# Mutating a nanobody against a TNase-like protein

The target is a TNase-like domain-containing protein from Burkholderiales.

Target sequence: MIEAALLCLVVGISDGDTIKVRCADQPQKVIRLAEIDAPEKAQAFGQRSKEMLSTLCFKKQAEIRPSTRDRYGRTVARVICTGTDANAAMVRSGMAWAYTRYLTDPKIQAMEIVAHRERLGLWADANPVPPWEWRKSHSKRS

Starting nanobody, numbered sequentially: QVQLVETGGGLVQPGGSLRLSCTASGFDSDGVIMTWYRQAPGKQRELVAVIIDFFNETNYTDSVRGRFTISRDNTKNMVYLQMNSLKPEDTAVYYCNVLLSESWGQGTQVTVSS

The two are predicted to dock like this:
């Protein structure tokens, strides 16, 4: 189930919870940051969320610690960019929500509580809308 | 290991100024959030100021807004808190912290008194 950690180069940032990496001679692969959910591109804070992840990871070596694959075949992982835990940093900075059906790392949820209390990033908005609720109102049609 | 060293505290009269410094080591500083907190006797540690380095974006607790300025050194090893128009209610031990650190430094005492 759990794949071994990989050392890869981050070659792209798709949004605040999705990166592209190149690992040795393998084709580029898409990594979804585990346990977080970033604002969508068209959602408030979407571009800033992407820029934060880019600052943390773009063109840097990353340790990819996979946990599973999602329904789209993406590797879902904890991503450590030159010693910085990007999943935790995105939540701690208020650039992503903690999003876990299973609390495998309670520190991620704790980081959200701190970011909320400090009104960082998306928490500066009085009524922030989570991406999973935003998707219901914007990508579902009827 | 993250190590945090706060300096620059002291005794100052109301209306005076101090500049606090924080050295943080043991982590990659790119894209880091750096914060100042304070803790007065008998009170919980509270946020004072935060800087998101890449965006040069700052925020402050309301009681210090307009009086305190957080900034970061170009070398990326130092964060500062410029404290102007100091009031007795600013008396506290001041602590810095960095993204994801659960460790705290010793802090630096600021005392504002006649």
């Amino acid at each position: 189930m759990i794949e071994a950690a990989l050392l890869c180069l981050v070659v792209g940032i798709s949004d605040g919870d999705t990166i592209k990496v190149r690992c040795a001679d393998q084709p580029q692969k898409v990594i979804r940051l585990a346990e977080i959910d970033a604002p969508e591109k068209a959602q408030a804070f979407g571009q800033r969320s992407k820029e934060m992840l880019s600052t943390l990871c773009f063109k840097k070596q990353a340790e990819i610690r996979p946990s599973t694959r999602d329904r789209y075949g993406r590797t879902v992982a904890r991503v450590i960019c030159t010693g910085t835990d990007a999943n935790a940093a995105m939540v701690r900075s208020g650039m992503a929500w903690a999003y876990t059906r299973y609390l495998t790392d309670p520190k991620i949820q704790a980081m959200e509580i701190v970011a909320h209390r400090e009104r960082l990033g998306l928490w500066a908005d009085a009524n922030p809308v989570p991406p999973w609720e935003w998707r219901k109102s914007h990508s579902k049609r009827s | 290991q993250v190590q945090l060293v706060e300096t620059g505290g002291g005794l100052v009269q109301p209306g005076g100024s101090l500049r606090l410094s924080c050295t943080a080591s043991g982590f990659d500083s790119d894209g880091v959030i750096m914060t100042w907190y304070r803790q007065a006797p008998g009170k919980q540690r509270e946020l004072v100021a935060v800087i998101i380095d890449f965006f040069n974006e700052t925020n402050y607790t309301d009681s210090v807004r307009g009086r305190f300025t957080i900034s970061r050194d170009n070398t990326k090893n130092m964060v500062y808190l410029q404290m102007n128009s100091l009031k007795p209610e600013d008396t506290a031990v001041y602590y810095c912290n960095v993204l994801l650190s659960e460790s705290w430094g010793q802090g630096t005492q600021v005392t504002v008194s006649s």

All structures and effects described here are computed predictions, and no binding has been measured.

## 1. Positions 55 and 100

This mutant changes phenylalanine 55 to tryptophan and leucine 100 to proline. In the template, initially the starting nanobody, Phe55 of CDR2 packs against the target's Arg48, Glu51, Met52 and Met95, and Leu100 of CDR3 against Ala88 and Met111.

The predicted effect is strongly negative, and no reliable complex emerges. Tryptophan may be too bulky, or proline may distort CDR3.

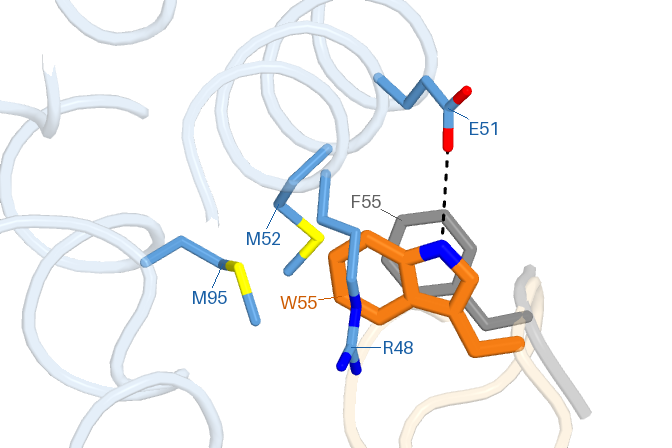
Phenylalanine 55 to tryptophan near target Arg48, Glu51, Met52 and Met95, with the old side chain gray, the new one orange and the target blue. In every panel, a dashed line is a polar contact in that particular model; some don't hold up in repeat predictions, and the text doesn't count them.

## 2. Positions 33 and 57

The mutations are isoleucine 33 to asparagine in CDR1 and glutamate 57 to tryptophan in CDR2. Ile33 rests on target Ser93, while Glu57 forms a salt bridge with target Arg48.

The pair is predicted to diminish binding sharply, leaving the docking uncertain. Either added polarity at 33 or a large ring at 57 could be responsible.

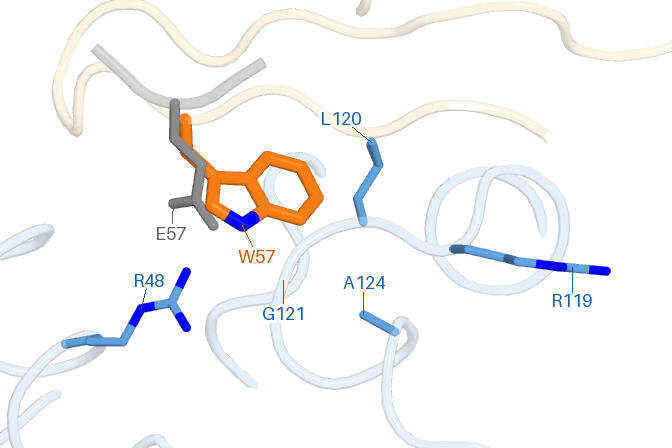
Glutamate 57 to tryptophan beside target Arg48, Arg119, Leu120 and Gly121.

## 3. Positions 50 and 57

In CDR2, valine 50 to arginine accompanies glutamate 57 to glutamine. Val50 touches the target's Leu120, and Glu57 pairs with its Arg48.

This mutant ranks worse and has no dependable placement. A long, charged arginine plausibly fits poorly against leucine, although the salt bridge is also removed.

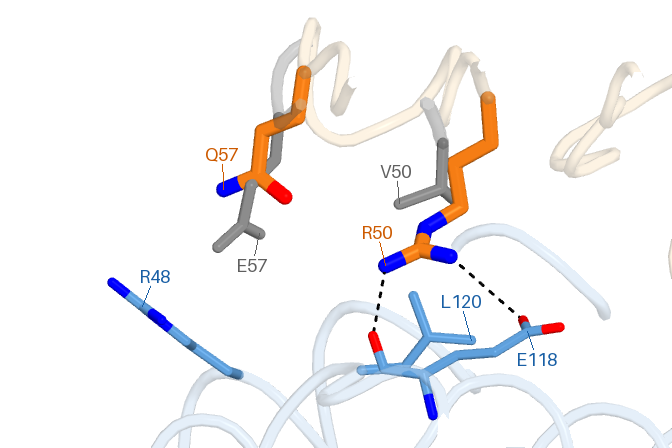
Valine 50 to arginine and glutamate 57 to glutamine, with target Arg48, Glu118 and Leu120.

## 4. Positions 32 and 33

CDR1 receives valine 32 to isoleucine and isoleucine 33 to valine. Val32 has no consistent target contact, whereas Ile33 meets target Ser93.

The combination is expected to enhance affinity and becomes the template. Val33 packs against both Arg92 and Ser93, while Ile32 makes no lasting contact. The shorter side chain at 33 may seat better, but Ile32 could contribute indirectly.

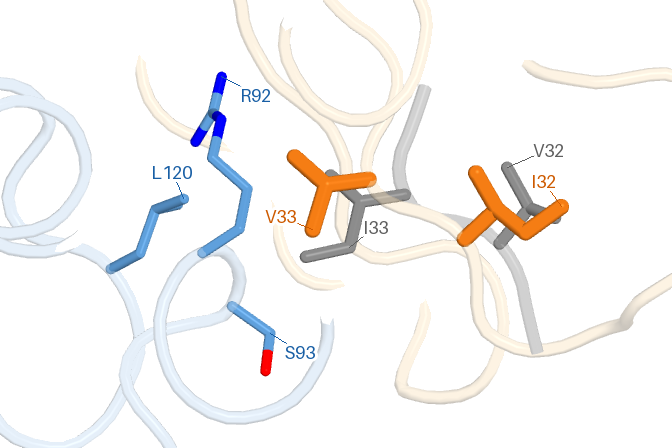
Isoleucine 33 to valine and valine 32 to isoleucine near target Arg92, Ser93 and Leu120.

## 5. Positions 31 and 54

Here the changes are glycine 31 to aspartate in CDR1 and phenylalanine 54 to threonine in CDR2. Gly31 grazes the target's Met52, Thr55 and Leu56, and Phe54 lies against Thr55.

By the model, this mutant is much less likely to bind, and its position is unresolved. Aspartate may crowd a partly hydrophobic patch, and threonine offers less packing surface than phenylalanine.

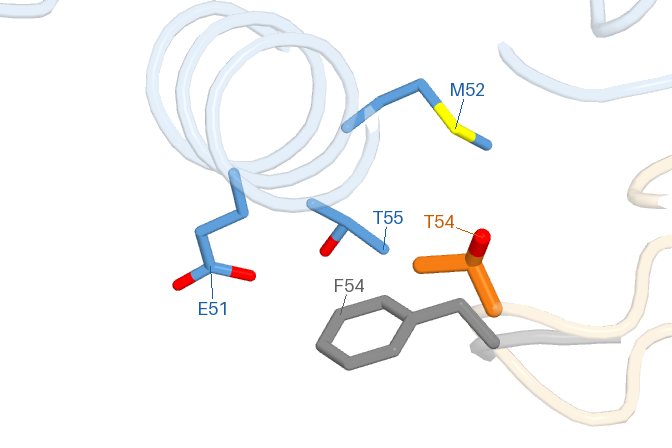
Phenylalanine 54 to threonine opposite target Glu51, Met52 and Thr55.

## 6. Positions 35 and 54

Threonine 35 to isoleucine is combined with phenylalanine 54 to serine. Thr35 in CDR1 only brushes target Arg92 and Glu118, while Phe54 covers target Thr55.

The mutant ranks far worse, with no trustworthy docking. A second failure with a small polar residue at 54 suggests that nonpolar bulk matters there, though Ile35 may share the blame.

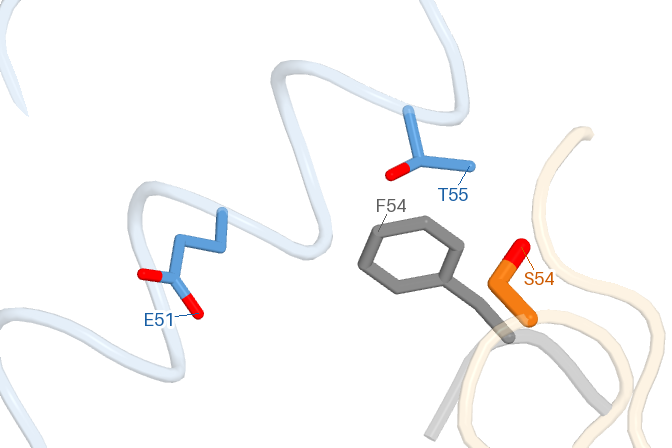
Phenylalanine 54 to serine, overlaid on the template's pose, with target Glu51 and Thr55.

## 7. Positions 55 and 100

This mutant carries phenylalanine 55 to isoleucine and leucine 100 to phenylalanine. In the current template, Phe55 contacts target Arg48, Met52 and Met95, and Leu100 has no stable partner.

These mutations are expected to reduce affinity greatly, and the complex is poorly defined. Branched isoleucine may not fill the space of a flat ring, but the effect of Phe100 cannot be separated.

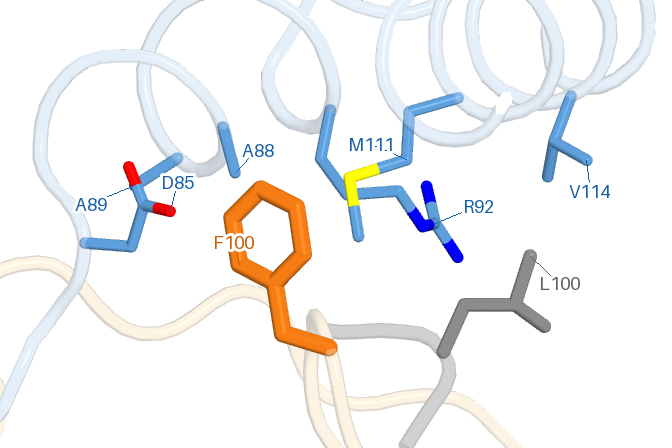
Leucine 100 to phenylalanine, overlaid on the template's pose, near target Ala88, Arg92, Met111 and Val114.

## 8. Positions 52, 54 and 59

CDR2 takes isoleucine 52 to valine, phenylalanine 54 to leucine and asparagine 59 to valine. On the target, Ile52 touches Ser93 and Leu120, Phe54 touches Thr55, and Asn59 hydrogen-bonds to the Glu118 backbone.

The predicted effect is about neutral, so the template stays. Leu54 spreads over Glu51, Met52 and Thr55, while Val52 keeps only Leu120 and Val59 loses the hydrogen bond. Gains and losses may cancel.

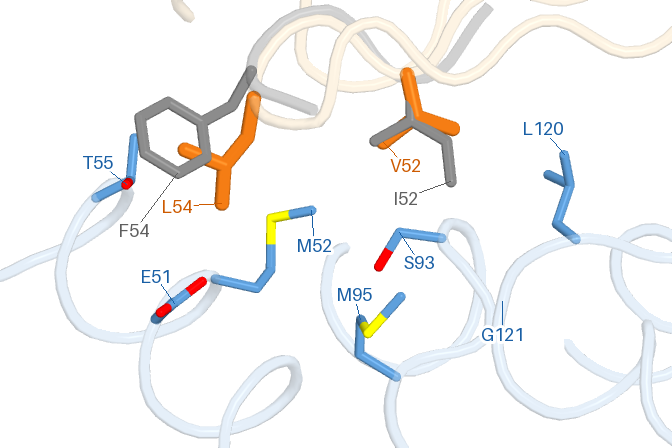
Phenylalanine 54 to leucine and isoleucine 52 to valine, with target Glu51, Met52, Thr55, Ser93 and Leu120.

## 9. Positions 52, 99 and 100

The mutations are isoleucine 52 to leucine, leucine 99 to phenylalanine and leucine 100 to tyrosine. Ile52 contacts target Ser93 and Leu120, Leu99 contacts target Ala89 and Arg92, and Leu100 lacks a regular contact.

Together they are predicted to boost binding substantially, and all are carried forward. Phe99 packs against Ala88, Ala89, Arg92 and Met111, and its backbone hydrogen-bonds to Arg92. Tyr100 reaches Ala110, Met111 and Val114. Leu52 retains only Ser93, while the binder's Val33 shifts from Ser93 to Leu120, which Glu57 also gains. Aromatic coverage of two largely nonpolar helical faces is a likely explanation, though no mutation is tested alone.

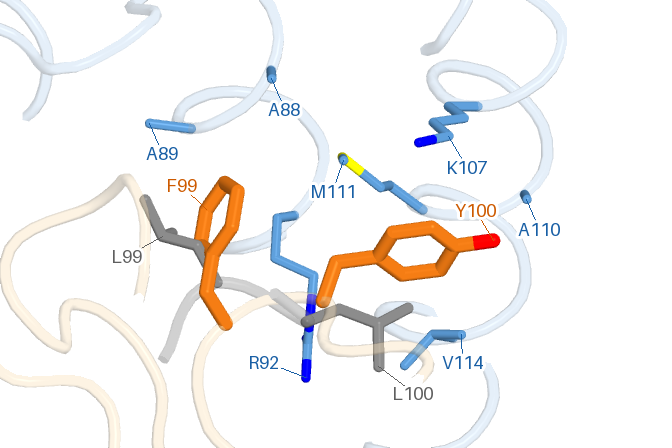
Leucine 99 to phenylalanine and leucine 100 to tyrosine against target Ala88, Ala89, Arg92, Ala110, Met111 and Val114.

## 10. Positions 29 and 57

Serine 29 to histidine in CDR1 joins glutamate 57 to glutamine. Ser29 skims target Thr84. Glu57 bridges to target Arg48, touches Leu120 and hydrogen-bonds to the Gly121 backbone.

The predicted effect is positive, making this the template. His29 packs against Thr84, and the binder's Phe54 gains Glu51. Gln57 gives up the salt bridge but keeps Leu120 and bonds to the backbones of both Arg119 and Gly121, probably because its amide can donate hydrogen bonds. This points to Arg50 as the likelier problem in mutant 3.

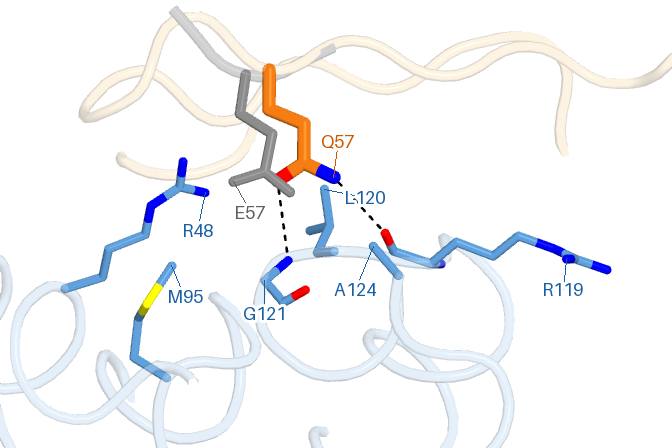
Glutamate 57 to glutamine with target Arg48, Arg119, Leu120 and Gly121.

## 11. Positions 29, 30 and 54

This mutant combines histidine 29 to phenylalanine, aspartate 30 to serine and phenylalanine 54 to isoleucine. His29 rests on target Thr84, Asp30 has no persistent contact, and Phe54 spans target Glu51, Met52 and Thr55.

It ranks much worse. Phe29 does not hold Thr84, Ser30 just grazes Leu56, and Ile54 loses Glu51, although the binder's Leu52 gains target Met52. Weaker packing in both loops may contribute.

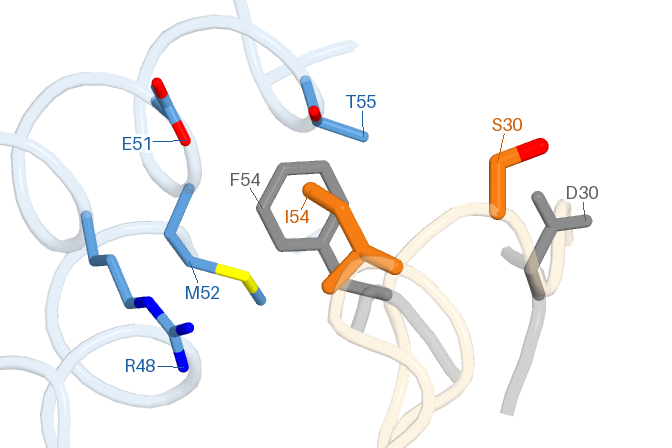
Phenylalanine 54 to isoleucine and aspartate 30 to serine, with target Arg48, Glu51, Met52 and Thr55.

## 12. Positions 29 and 34

Histidine 29 to phenylalanine is now paired with methionine 34 to tryptophan in CDR1. His29 contacts target Thr84, while Met34 makes no steady contact.

The model makes this mutant more likely to bind, and it becomes the template. Phe29 packs against Thr84, and Asp30 gains a backbone hydrogen bond to that residue. Phe55 adds target Met52, while Phe54 loses Glu51. Trp34 does not engage the target but might reposition CDR1 from within. Phe29 alone is thus unlikely to explain mutant 11.

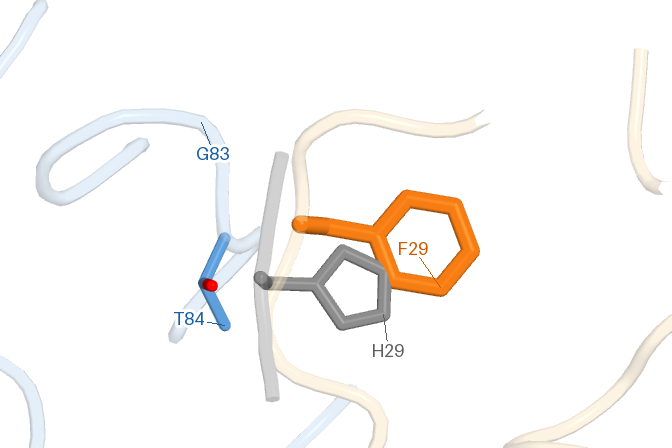
Histidine 29 to phenylalanine beside target Gly83 and Thr84.

## 13. Positions 54 and 59

The changes are phenylalanine 54 to valine and asparagine 59 to glutamate. Phe54 lies on target Met52 and Thr55, and Asn59 bonds to the target's Glu118 backbone.

A large negative effect is predicted, without a credible complex. Valine may be too short, and Glu59 may be repelled by Glu118.

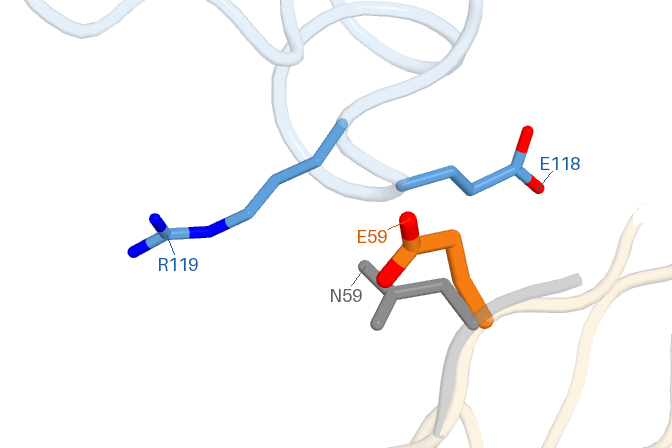
Asparagine 59 to glutamate, overlaid on the template's pose, near target Glu118 and Arg119.

## 14. Positions 55 and 100

This mutant has phenylalanine 55 to tyrosine and tyrosine 100 to phenylalanine. Phe55 sits among target Arg48, Glu51, Met52 and Met95, and Tyr100 against Arg92, Ala110, Met111 and Val114.

The exchange is predicted to diminish binding severely, with no settled orientation. An added hydroxyl may not fit at 55, or the one removed at 100 may matter.

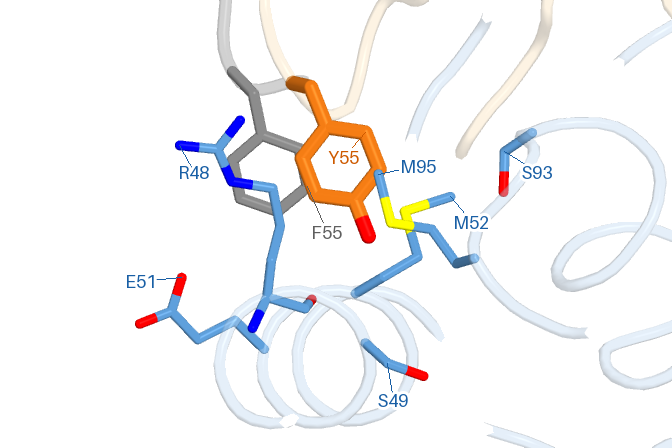
Phenylalanine 55 to tyrosine, overlaid on the template's pose, among target Arg48, Glu51, Met52 and Met95.

## 15. Positions 28, 30 and 54

The mutations are aspartate 28 to glutamate, aspartate 30 to histidine and phenylalanine 54 to isoleucine. Asp28 lightly touches target Thr82 and Gly83, Asp30 hydrogen-bonds to target Thr84, and Phe54 contacts target Met52 and Thr55.

The set is expected to reduce affinity. Glu28 has no sustained contact and His30 merely brushes Thr84, while Ile54 keeps both partners. Lost hydrogen bonding at 30 is a plausible cause.

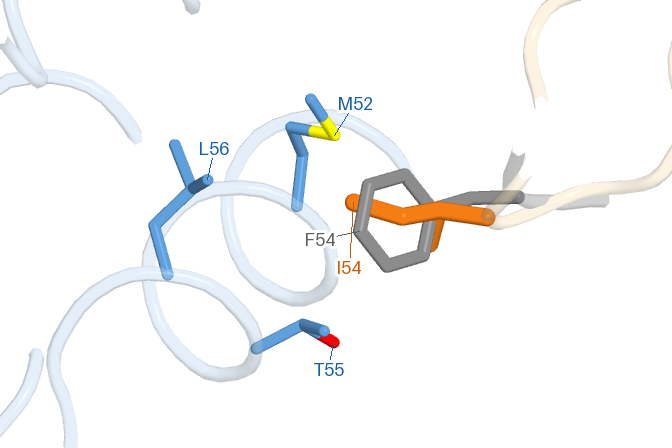
Phenylalanine 54 to isoleucine facing target Met52, Thr55 and Leu56.

## What the predictions favor

Mutant 12 is the best design, ranking far better than the start with a confidently modelled interface. It carries Phe29, Ile32, Val33, Trp34, Leu52, Gln57, Phe99 and Tyr100.

Final sequence: QVQLVETGGGLVQPGGSLRLSCTASGFDFDGIVWTWYRQAPGKQRELVAVILDFFNQTNYTDSVRGRFTISRDNTKNMVYLQMNSLKPEDTAVYYCNVFYSESWGQGTQVTVSS

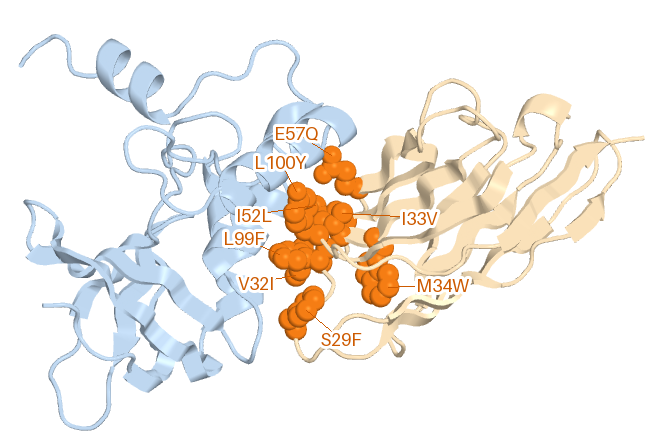
The final complex, with the target pale blue, the binder pale orange and side chains that differ from the start as orange spheres.

The predictions favor aromatic side chains at binder positions 99 and 100, covering the target helices that bear Ala88, Arg92, Met111 and Val114, with Glu102 nearby pairing with target Lys107. They favor phenylalanine at 54 and 55 around target Met52, although leucine at 54 is tolerated in one combination. Aliphatic residues at 33, 50 and 52 suit the surface around target Ser93 and Leu120. Neutral amides at 57 and 59 bond to the target backbone from Glu118 to Gly121, while a ring at 29 and aspartate at 30 hold target Thr84.

Choices to avoid are small or beta-branched residues at 54, new charges at 31, 50 or 59, and replacements for Phe55. These cautions are tentative because every mutation is tested alongside others, and each change at 55 coincides with one at 100.